# Recognizing the surface of a MerR regulator

A protein surface that mixes nonpolar and charged groups poses a double problem: a partner must cover the former closely without stripping water from the latter uncompensated. The site studied here, on a DNA-binding MerR transcriptional regulator from Streptosporangiales, presented prolines, tyrosines and aliphatic side chains alongside arginines and a glutamate.

Target sequence: MRISELSTASGVPIPTIKYYLREGLLPAGVQTSATRAEYGESHLRRLRLIRALLEVGRLSIASIRRVLAAVDDEGLSMHRVLGTAHYAIAPPVEPPPPGERWRRARAEVDALIDDLGWRIDPEAPTRDELAHAVLALDRLGMPATGEALRPYAETAARLVAEHEIGTIPVGGSREAAVEALVLGTVLHGRILDVMRRLAHESVSAVTFGPAGENGPTGESGGPASEGDGPAGDGGGPVGGGGGPVGGGGGQSA

Starting 84-residue minibinder: MKFSEILKQLLDFAKEKADKGDIKAHNNFIAYESFLDYFDDVEIDEENEEEYKEYFKENWPDYTFDDFLYDVEILREEYEESQQ

This is the structural model for those sequences.
């Protein structure tokens, strides 16, 4: 197809397509004359991916280049390509602070991952990201052990395995797989974060609201009256899990 | 000052915001750069307005010259605020 047809099919303006060609984000078309190039389905897939990385992933052009380079590297497995995109859409992770509290927090994360049998890169930035949350819990005197985190890990694993991983096309292009990952990770992360905030509001109304609002006996009769929050430990603050764990592109635990 | 000079002044500001993941600024940068390139930095006047409208109609789906002028005004206000 010609560039005008590619623009119509993709919804991307011609000047934007020309910008991506110039910047090397979109491969050149097949020359059919001195003044014409033809574009195909691979160009449409690339444009869809670039839009997903920009509009949903909020990536800079430099980050998009790194993801596209991974997509184009035939020496990388699909797992490595998806991992590159997955880390690119996550917020930056603060450097590890010095000291024994950090080492213990990171050790709790690593031990939980090992105990769950999860196959996570030893250098995955998400290990440090979770360790910062564990460190914050420890400093506040809150439960900061792998056991305290296990309900979050098991819930996240169930959501991903049962509802999310199957949306990634395995028989399609690498662009389609990365697009599905980026859209799914960001959108499902948003949904989970909002759903947790809705659950907090509902449980709070049952637990702390006027007695007459929740039942005829003057006591809360809903699920929250049997525990003080969705975390299930009989009154621990559940609001602690509302932080950045649900944002930025990783599935929150 | 010429409209082309206004756009050139805003190019670096739009690029800076786009590099931080601002999609609106990314689109503004491309629009400013492509407009300047297509019209070879000519000054906007009444006699050329129909030519500018046709350019956007042919090359930019759902984005008009009036939309472009509005976006320029907004980014210019943001730029001036950033200089205070």
């Amino acid at each position: 197809m010609r560039i005008s047809e590619l623009s119509t099919a993709s919804g991307v303006p011609i000047p934007t397509i020309k910008y991506y060609l110039r910047e090397g984000l979109l491969p050149a078309g097949v020359q059919t004359s001195a003044t014409r190039a033809e574009y195909g389905e691979s160009h449409l897939r690339r444009l869809r991916l670039i839009r997903a990385l920009l509009e949903v992933g909020r990536l800079s052009i430099a980050s998009i280049r790194r993801v596209l380079a991974a997509v184009d590297d035939e020496g990388l497995s699909m797992h490595r390509v998806l991992g590159t995109a997955h880390y690119a859409i996550a917020p930056p992770v603060e450097p590890p602070p010095p000291g024994e509290r950090w080492r213990r927090a990171r050790a709790e994360v690593d031990a939980l991952i090992d105990d769950l049998g999860w196959r996570i890169d030893p250098e995955a930035p998400t290990r440090d990201e979770l360790a910062h949350a564990v460190l914050a819990l420890d400093r506040l005197g809150m439960p900061a052990t792998g056991e305290a985190l296990r309900p979050y890990a098991e819930t996240a694993a169930r959501l991903v395995a049962e509802h999310e991983i199957g949306t990634i096309p395995v028989g399609g292009s690498r662009e389609a797989a990365v697009e599905a990952l980026v859209l799914g990770t960001v959108l499902h992360g948003r949904i989970l974060d909002v759903m947790r905030r809705l659950a907090h509001e509902s449980v709070s109304a049952v637990t702390f609201g006027p007695a007459g609002e929740n039942g005829p006996t003057g006591e809360s009769g809903g699920p929250a009256s049997e525990g003080d929050g969705p975390a299930g430990d009989g009154g621990g603050p559940v609001g602690g899990g509302g932080g950045p764990v649900g944002g930025g592109g990783g599935q929150s635990a | 000052m010429k409209f082309s000079e206004i756009l050139k002044q805003l190019l670096d500001f739009a690029k800076e915001k786009a590099d931080k993941g601002d999609i609106k600024a990314h689109n503004n940068f491309i629009a400013y750069e492509s407009f300047l390139d297509y019209f070879d930095d000519v000054e906007i006047d009444e006699e050329n307005e129909e030519e500018y409208k046709e350019y956007f109609k042919e090359n930019w789906p759902d984005y008009t010259f009036d939309d472009f002028l509005y976006d320029v005004e907004i980014l210019r206000e943001e730029y001036e605020e950033s200089q205070q």

All structures were computed, and effects on binding were judged by a model's score for the interface, not by experiment. Each trial was compared with the parent, the best design up to that point.

## The Pro13–Pro15 patch and binder helix 2

Trial 1, p.Pro61Ile, gave a better predicted binder. The binder's loop proline had touched only target Pro13, whereas isoleucine also covered Gly11 and Val12. A branched hydrocarbon probably suited this nonpolar loop by burying more of it. Binder Ile23 also gained contact with target Arg58. The variant became the parent.

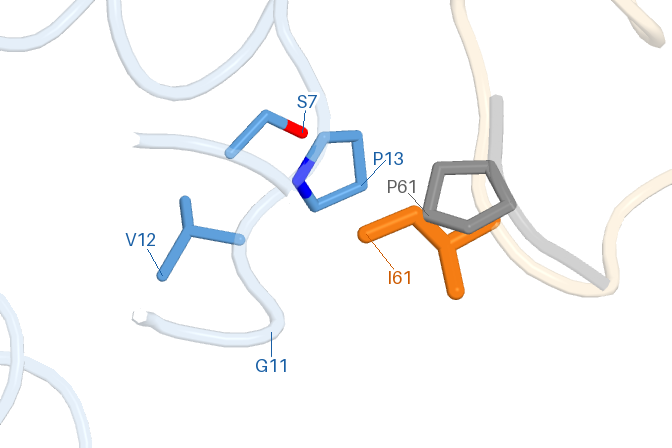
The p.Pro61Ile substitution beside target Gly11, Val12 and Pro13, with the old side chain gray, the new one orange and target residues blue. The close-ups each come from a single predicted structure, whose polar contacts are dashed; the discussion ignores those that don't recur across predictions.

In trial 2, p.Ile23Val with p.Trp60Arg was predicted to impair binding severely. In helix 2, valine kept target Leu54 and Glu55 but lost Arg58. In the loop, tryptophan had lain against target Pro13 and Pro15; arginine hydrogen-bonded to Thr8 instead. The binder shifted, and its Ile61 left the target loop for Pro15. This trial alone could not separate the two substitutions.

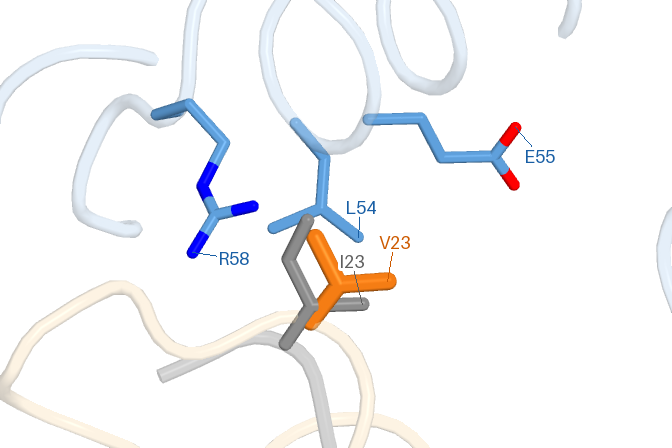
The p.Ile23Val substitution near target Leu54, Glu55 and Arg58.

Trial 3 combined p.His26Tyr and p.Glu33Met, and the modelled interface deteriorated sharply. Tyrosine retained the histidine's contacts with target Tyr19, Leu54 and Ile61, while methionine traded a salt bridge to Arg22 for contact with Tyr19. The pose moved, perhaps to accommodate the larger ring, but neither change was tested singly.

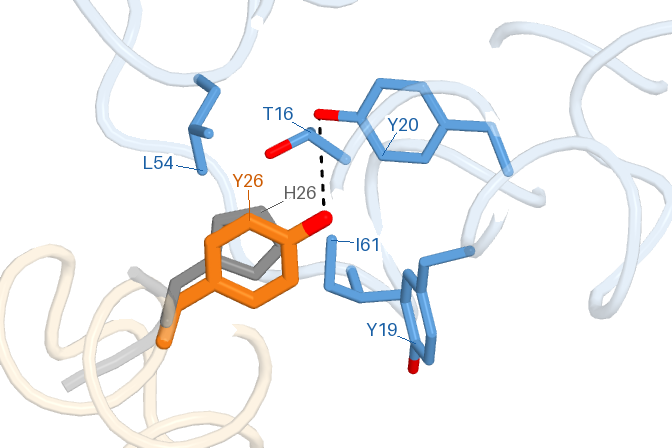
The p.His26Tyr substitution among target Tyr19, Tyr20, Leu54 and Ile61.

The p.Asn59Met substitution of trial 4 left predicted binding essentially unchanged. This helix 3 residue kept its backbone hydrogen bond to target Ile14 and its contact with Pro15, and methionine added packing against Ile14. A bond between backbones can survive a change of side chain, which may explain the tolerance. Asparagine was retained.

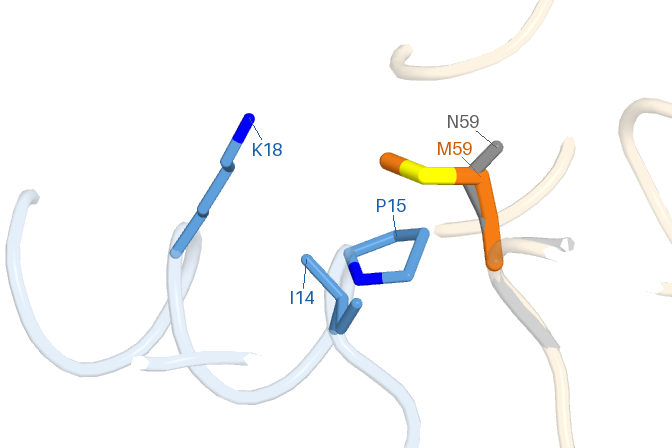
The p.Asn59Met substitution beside target Ile14 and Pro15.

Trial 5 tested p.Trp60Arg alone and yielded a much poorer predicted binder. Arginine only grazed the target around Ser7, Pro13 and Ile14, and neighboring binder Ile61 lost Val12 and Pro13. Proline rings stack well on aromatic faces, and a flexible, charged chain was evidently a poor replacement. This substitution could have accounted for the decline in trial 2.

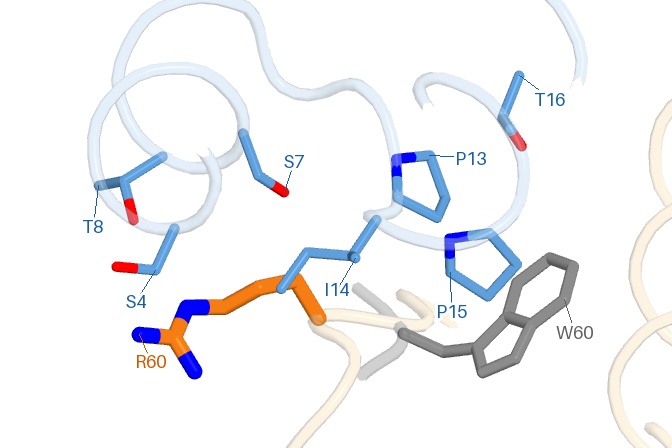
The p.Trp60Arg substitution near target Thr8, Pro13, Ile14 and Pro15.

With p.Phe29Leu and p.Ile61Glu, trial 6 was far inferior by the score. Leucine scarcely reached target Tyr19, on which the helix 2 phenylalanine had rested. Glutamate abandoned target Gly11, Val12 and Pro13, plausibly because a carboxylate is costly to bury there. Binder Asn59 also lost its backbone bond, and Ser34 its contact with target Pro15. Either substitution could have contributed.

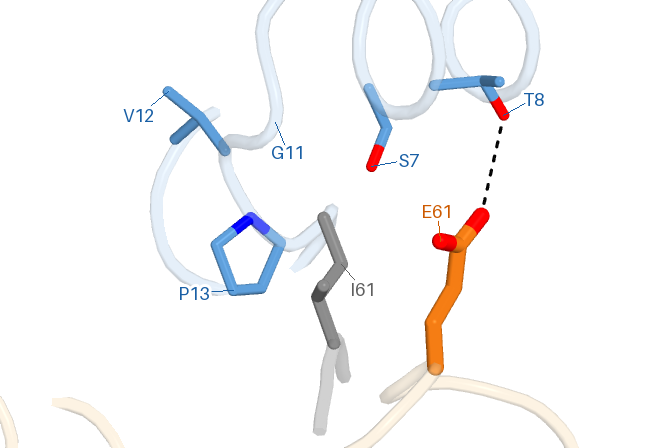
The p.Ile61Glu substitution near target Thr8, Gly11, Val12 and Pro13.

Trial 7 paired p.Ile30His with p.Trp60Arg and was predicted to impair binding greatly. The isoleucine, in helix 2, had fitted against target Pro15, Thr16 and Tyr19, but the variant could not be placed reliably. Since the arginine was damaging by itself, histidine's effect remained unknown.

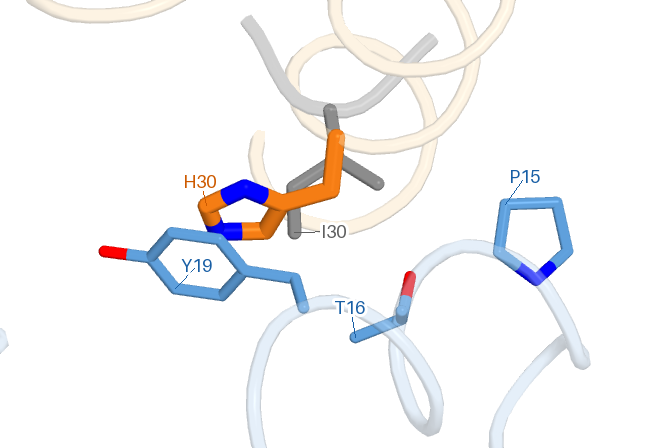
The p.Ile30His substitution near target Pro15, Thr16 and Tyr19.

## Binder helix 1, the target's arginines and the loop

In trial 8, p.Ala18Gly improved the modelled interface. Alanine had made no stable target contact, and glycine merely brushed target Ile61. However, binder Asp19 now packed against that residue and formed a backbone hydrogen bond with it, while binder Lys15 hydrogen-bonded to target Tyr19. Binder Ile23 lost target Arg58, and His26 lost target Ile61. Glycine usually destabilizes helices, but here removing a methyl group may have let helix 1 settle closer. The substitution was carried forward.

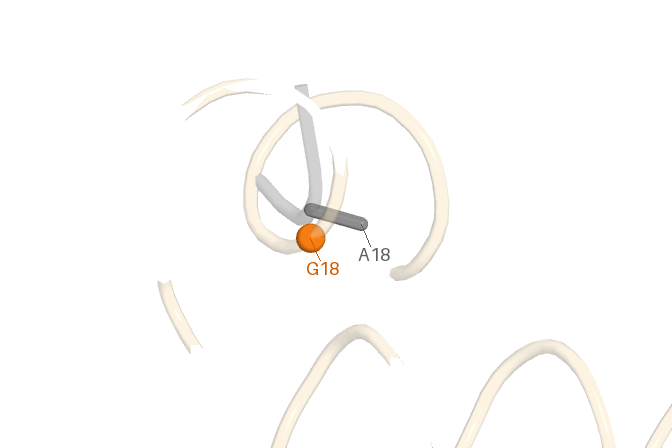
The p.Ala18Gly substitution, with no target residue near enough to be drawn.

Trial 9, p.Ile23Val with p.Asn27Asp, was superior by the score and supplied the next parent. Valine touched target Arg58 as well as Leu54 and Glu55. Aspartate formed a salt bridge with target Arg51, where the helix 2 asparagine had lacked a steady partner. Binder Lys15 lost its hydrogen bond to target Tyr19, and His26 its packing there. The new charge pair was an attractive explanation, although it was not isolated from the valine.

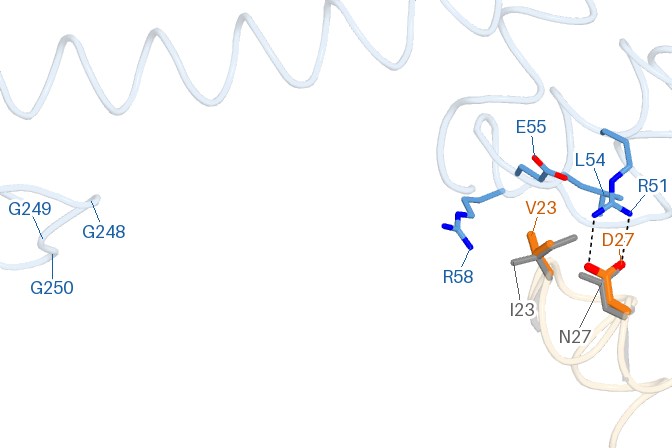
The p.Ile23Val and p.Asn27Asp substitutions facing target Arg51, Leu54, Glu55 and Arg58.

Trial 10, p.Ile61Leu, made no appreciable difference to the score. Leucine covered target Gly11, Val12 and Pro13 as isoleucine had, suggesting that nonpolar bulk mattered more than the branch point. The parent was kept.

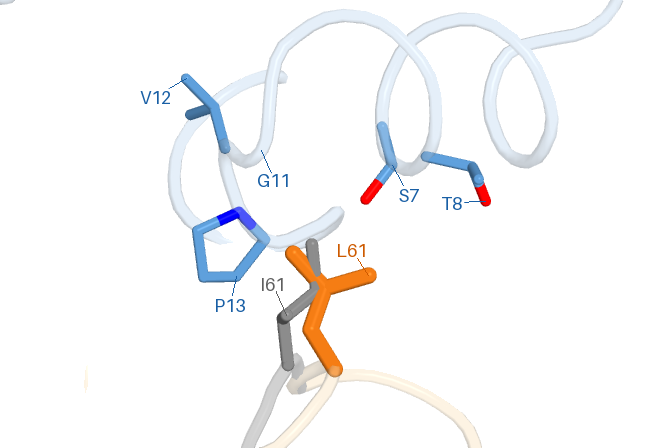
The p.Ile61Leu substitution against target Gly11, Val12 and Pro13.

The pair p.Asp27Leu and p.Ser34Gly, in trial 11, made a far poorer predicted binder. No trustworthy pose emerged. Leucine could not reproduce the salt bridge to target Arg51, and glycine removed a side chain that had touched Pro15 while possibly loosening helix 2. Their separate costs were unresolved.

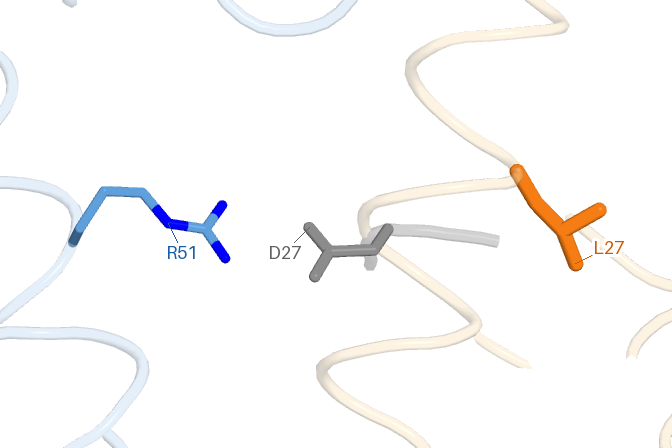
The p.Asp27Leu substitution near target Arg51, with the variant laid onto the parent's pose.

In trial 12, p.Glu33Thr was predicted to be about neutral and was not kept. Threonine gave up the salt bridge to target Arg22 without finding another partner, and binder Ile61 lost target Val12. An exposed ion pair often gains little over interaction with water, which may have applied here.

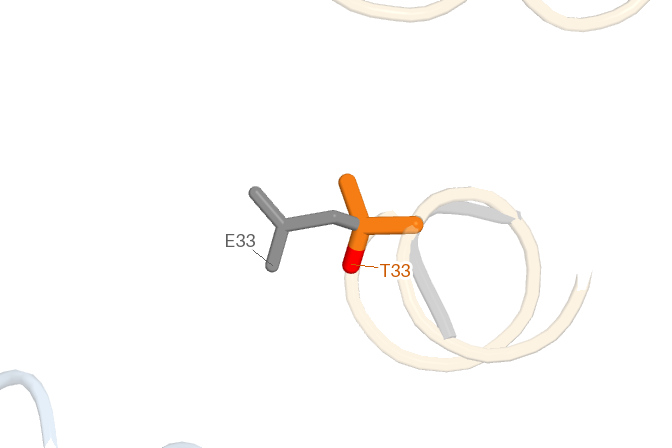
The p.Glu33Thr substitution, with the parent laid onto the new pose and no target residue close enough to show.

## Tyr19, the proline rings and the periphery

The modelled interface deteriorated markedly in trial 13, with p.Phe29Val. Valine made no lasting contact where phenylalanine had met target Tyr19. Binder Asp19 lost its backbone bond, and His26 exchanged target Tyr20 for target Ile61. Together with the leucine of trial 6, this suggested that shorter aliphatic chains could not replace the ring's reach.

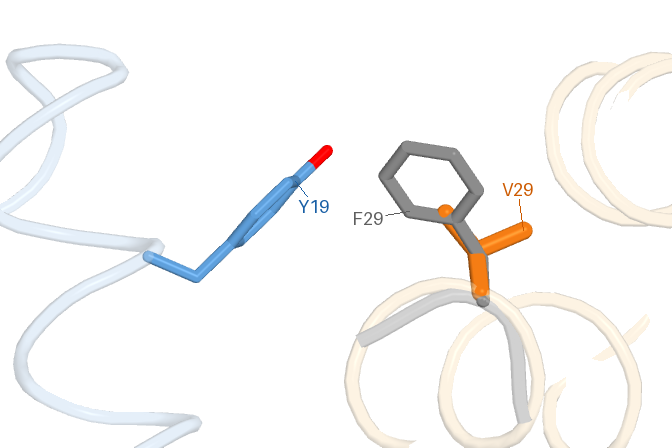
The p.Phe29Val substitution opposite target Tyr19.

Trial 14 introduced p.Trp60Tyr and scored on a par with the parent, which stayed. Tyrosine preserved the packing on target Pro13 and Pro15, although binder Ile61 lost Val12 and Pro13. A single aromatic ring apparently provided enough of the flat surface that arginine had not.

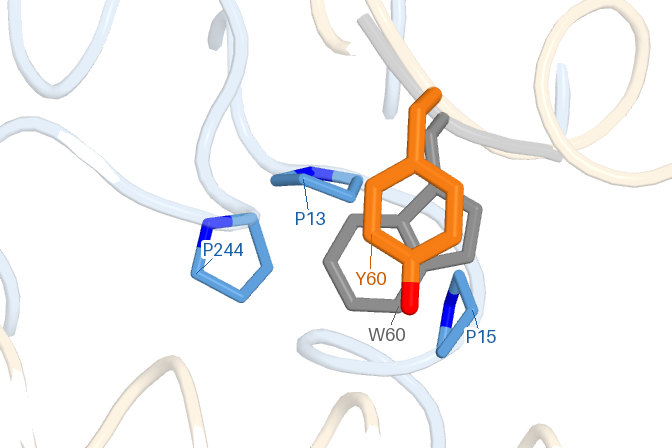
The p.Trp60Tyr substitution at target Pro13 and Pro15, with the parent laid onto the new pose.

Trial 15, p.Lys15Glu with p.Ile30Pro, was predicted to impair binding heavily. The model found no dependable arrangement for the complex. The helix 1 lysine had only skimmed target Tyr19, whereas the isoleucine had packed against Pro15, Thr16 and Tyr19. Proline, lacking an amide hydrogen, could also have disrupted helix 2, making it the likelier cause, though not a proven one.

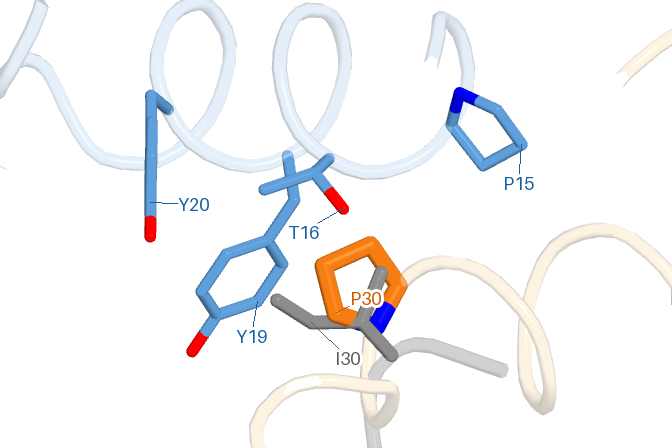
The p.Ile30Pro substitution near target Pro15, Thr16 and Tyr19, with the variant laid onto the parent's pose.

In trial 16, p.Lys20Gln and p.Ile74Glu together left the score about level. Glutamine in helix 1 grazed target Ser60 just as lysine had, and position 74, in helix 4, engaged the target in neither form. Both seemed peripheral to recognition, and neither substitution was adopted.

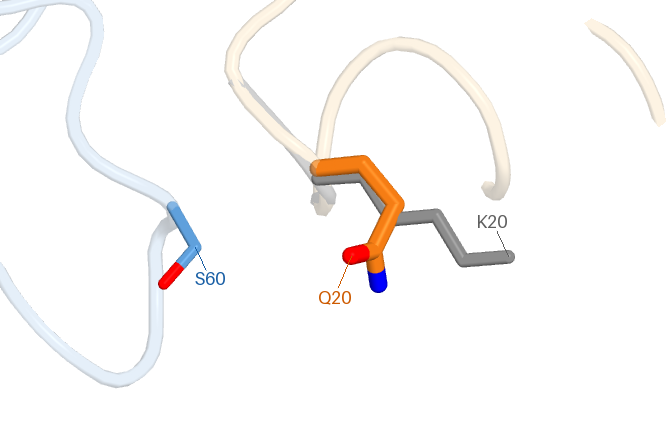
The p.Lys20Gln substitution beside target Ser60.

With p.Trp60Phe, trial 17 gave a predicted binder comparable to the parent, which was retained. Phenylalanine still rested on target Pro13 and Pro15, though binder Ile61 lost Pro13. The indole's polar nitrogen thus appeared dispensable, provided an aromatic face remained.

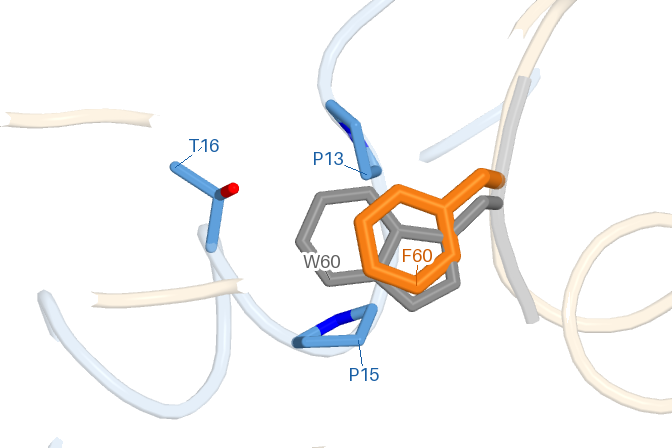
The p.Trp60Phe substitution against target Pro13 and Pro15.

Trial 18, p.Glu33Ala, neither improved nor impaired predicted binding noticeably, and glutamate stayed. The salt bridge to target Arg22 again vanished without replacement. Its apparent dispensability made the loss of that bridge an unlikely explanation for trial 3.

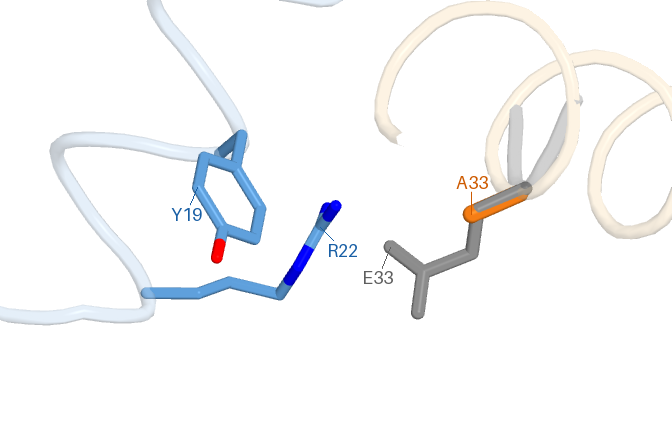
The p.Glu33Ala substitution near target Tyr19 and Arg22.

## The interface as a whole

The best design came from trial 9 and carried p.Ala18Gly, p.Ile23Val, p.Asn27Asp and p.Pro61Ile. It was a far better predicted binder than the starting design, with a confidently modelled interface.

Final sequence: MKFSEILKQLLDFAKEKGDKGDVKAHDNFIAYESFLDYFDDVEIDEENEEEYKEYFKENWIDYTFDDFLYDVEILREEYEESQQ

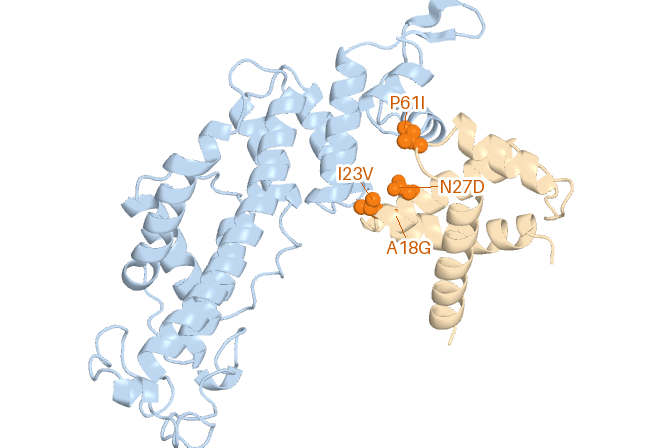
The final complex, with the target pale blue, the binder pale orange and side chains that differ from the start as orange spheres.

The predictions favored close nonpolar coverage of the target's prolines and Tyr19. Binder position 60 needed an aromatic ring for Pro13 and Pro15, position 61 suited isoleucine or leucine for the adjoining loop, and position 29 preferred phenylalanine opposite Tyr19. Binder Ile30 and His26 lay at the center of the modelled interface, although neither was varied alone.

The model also favored glycine at binder position 18, accompanied by a backbone bond from Asp19, and the combination of Val23 with Asp27 facing target Leu54, Glu55, Arg58 and Arg51. Binder positions 20, 33, 59 and 74 appeared tolerant. The predictions argued against arginine at 60 and small aliphatic chains at 29 and, on evidence from paired substitutions only, against glutamate at 61, tyrosine at 26, leucine at 27, and proline or glycine within helix 2.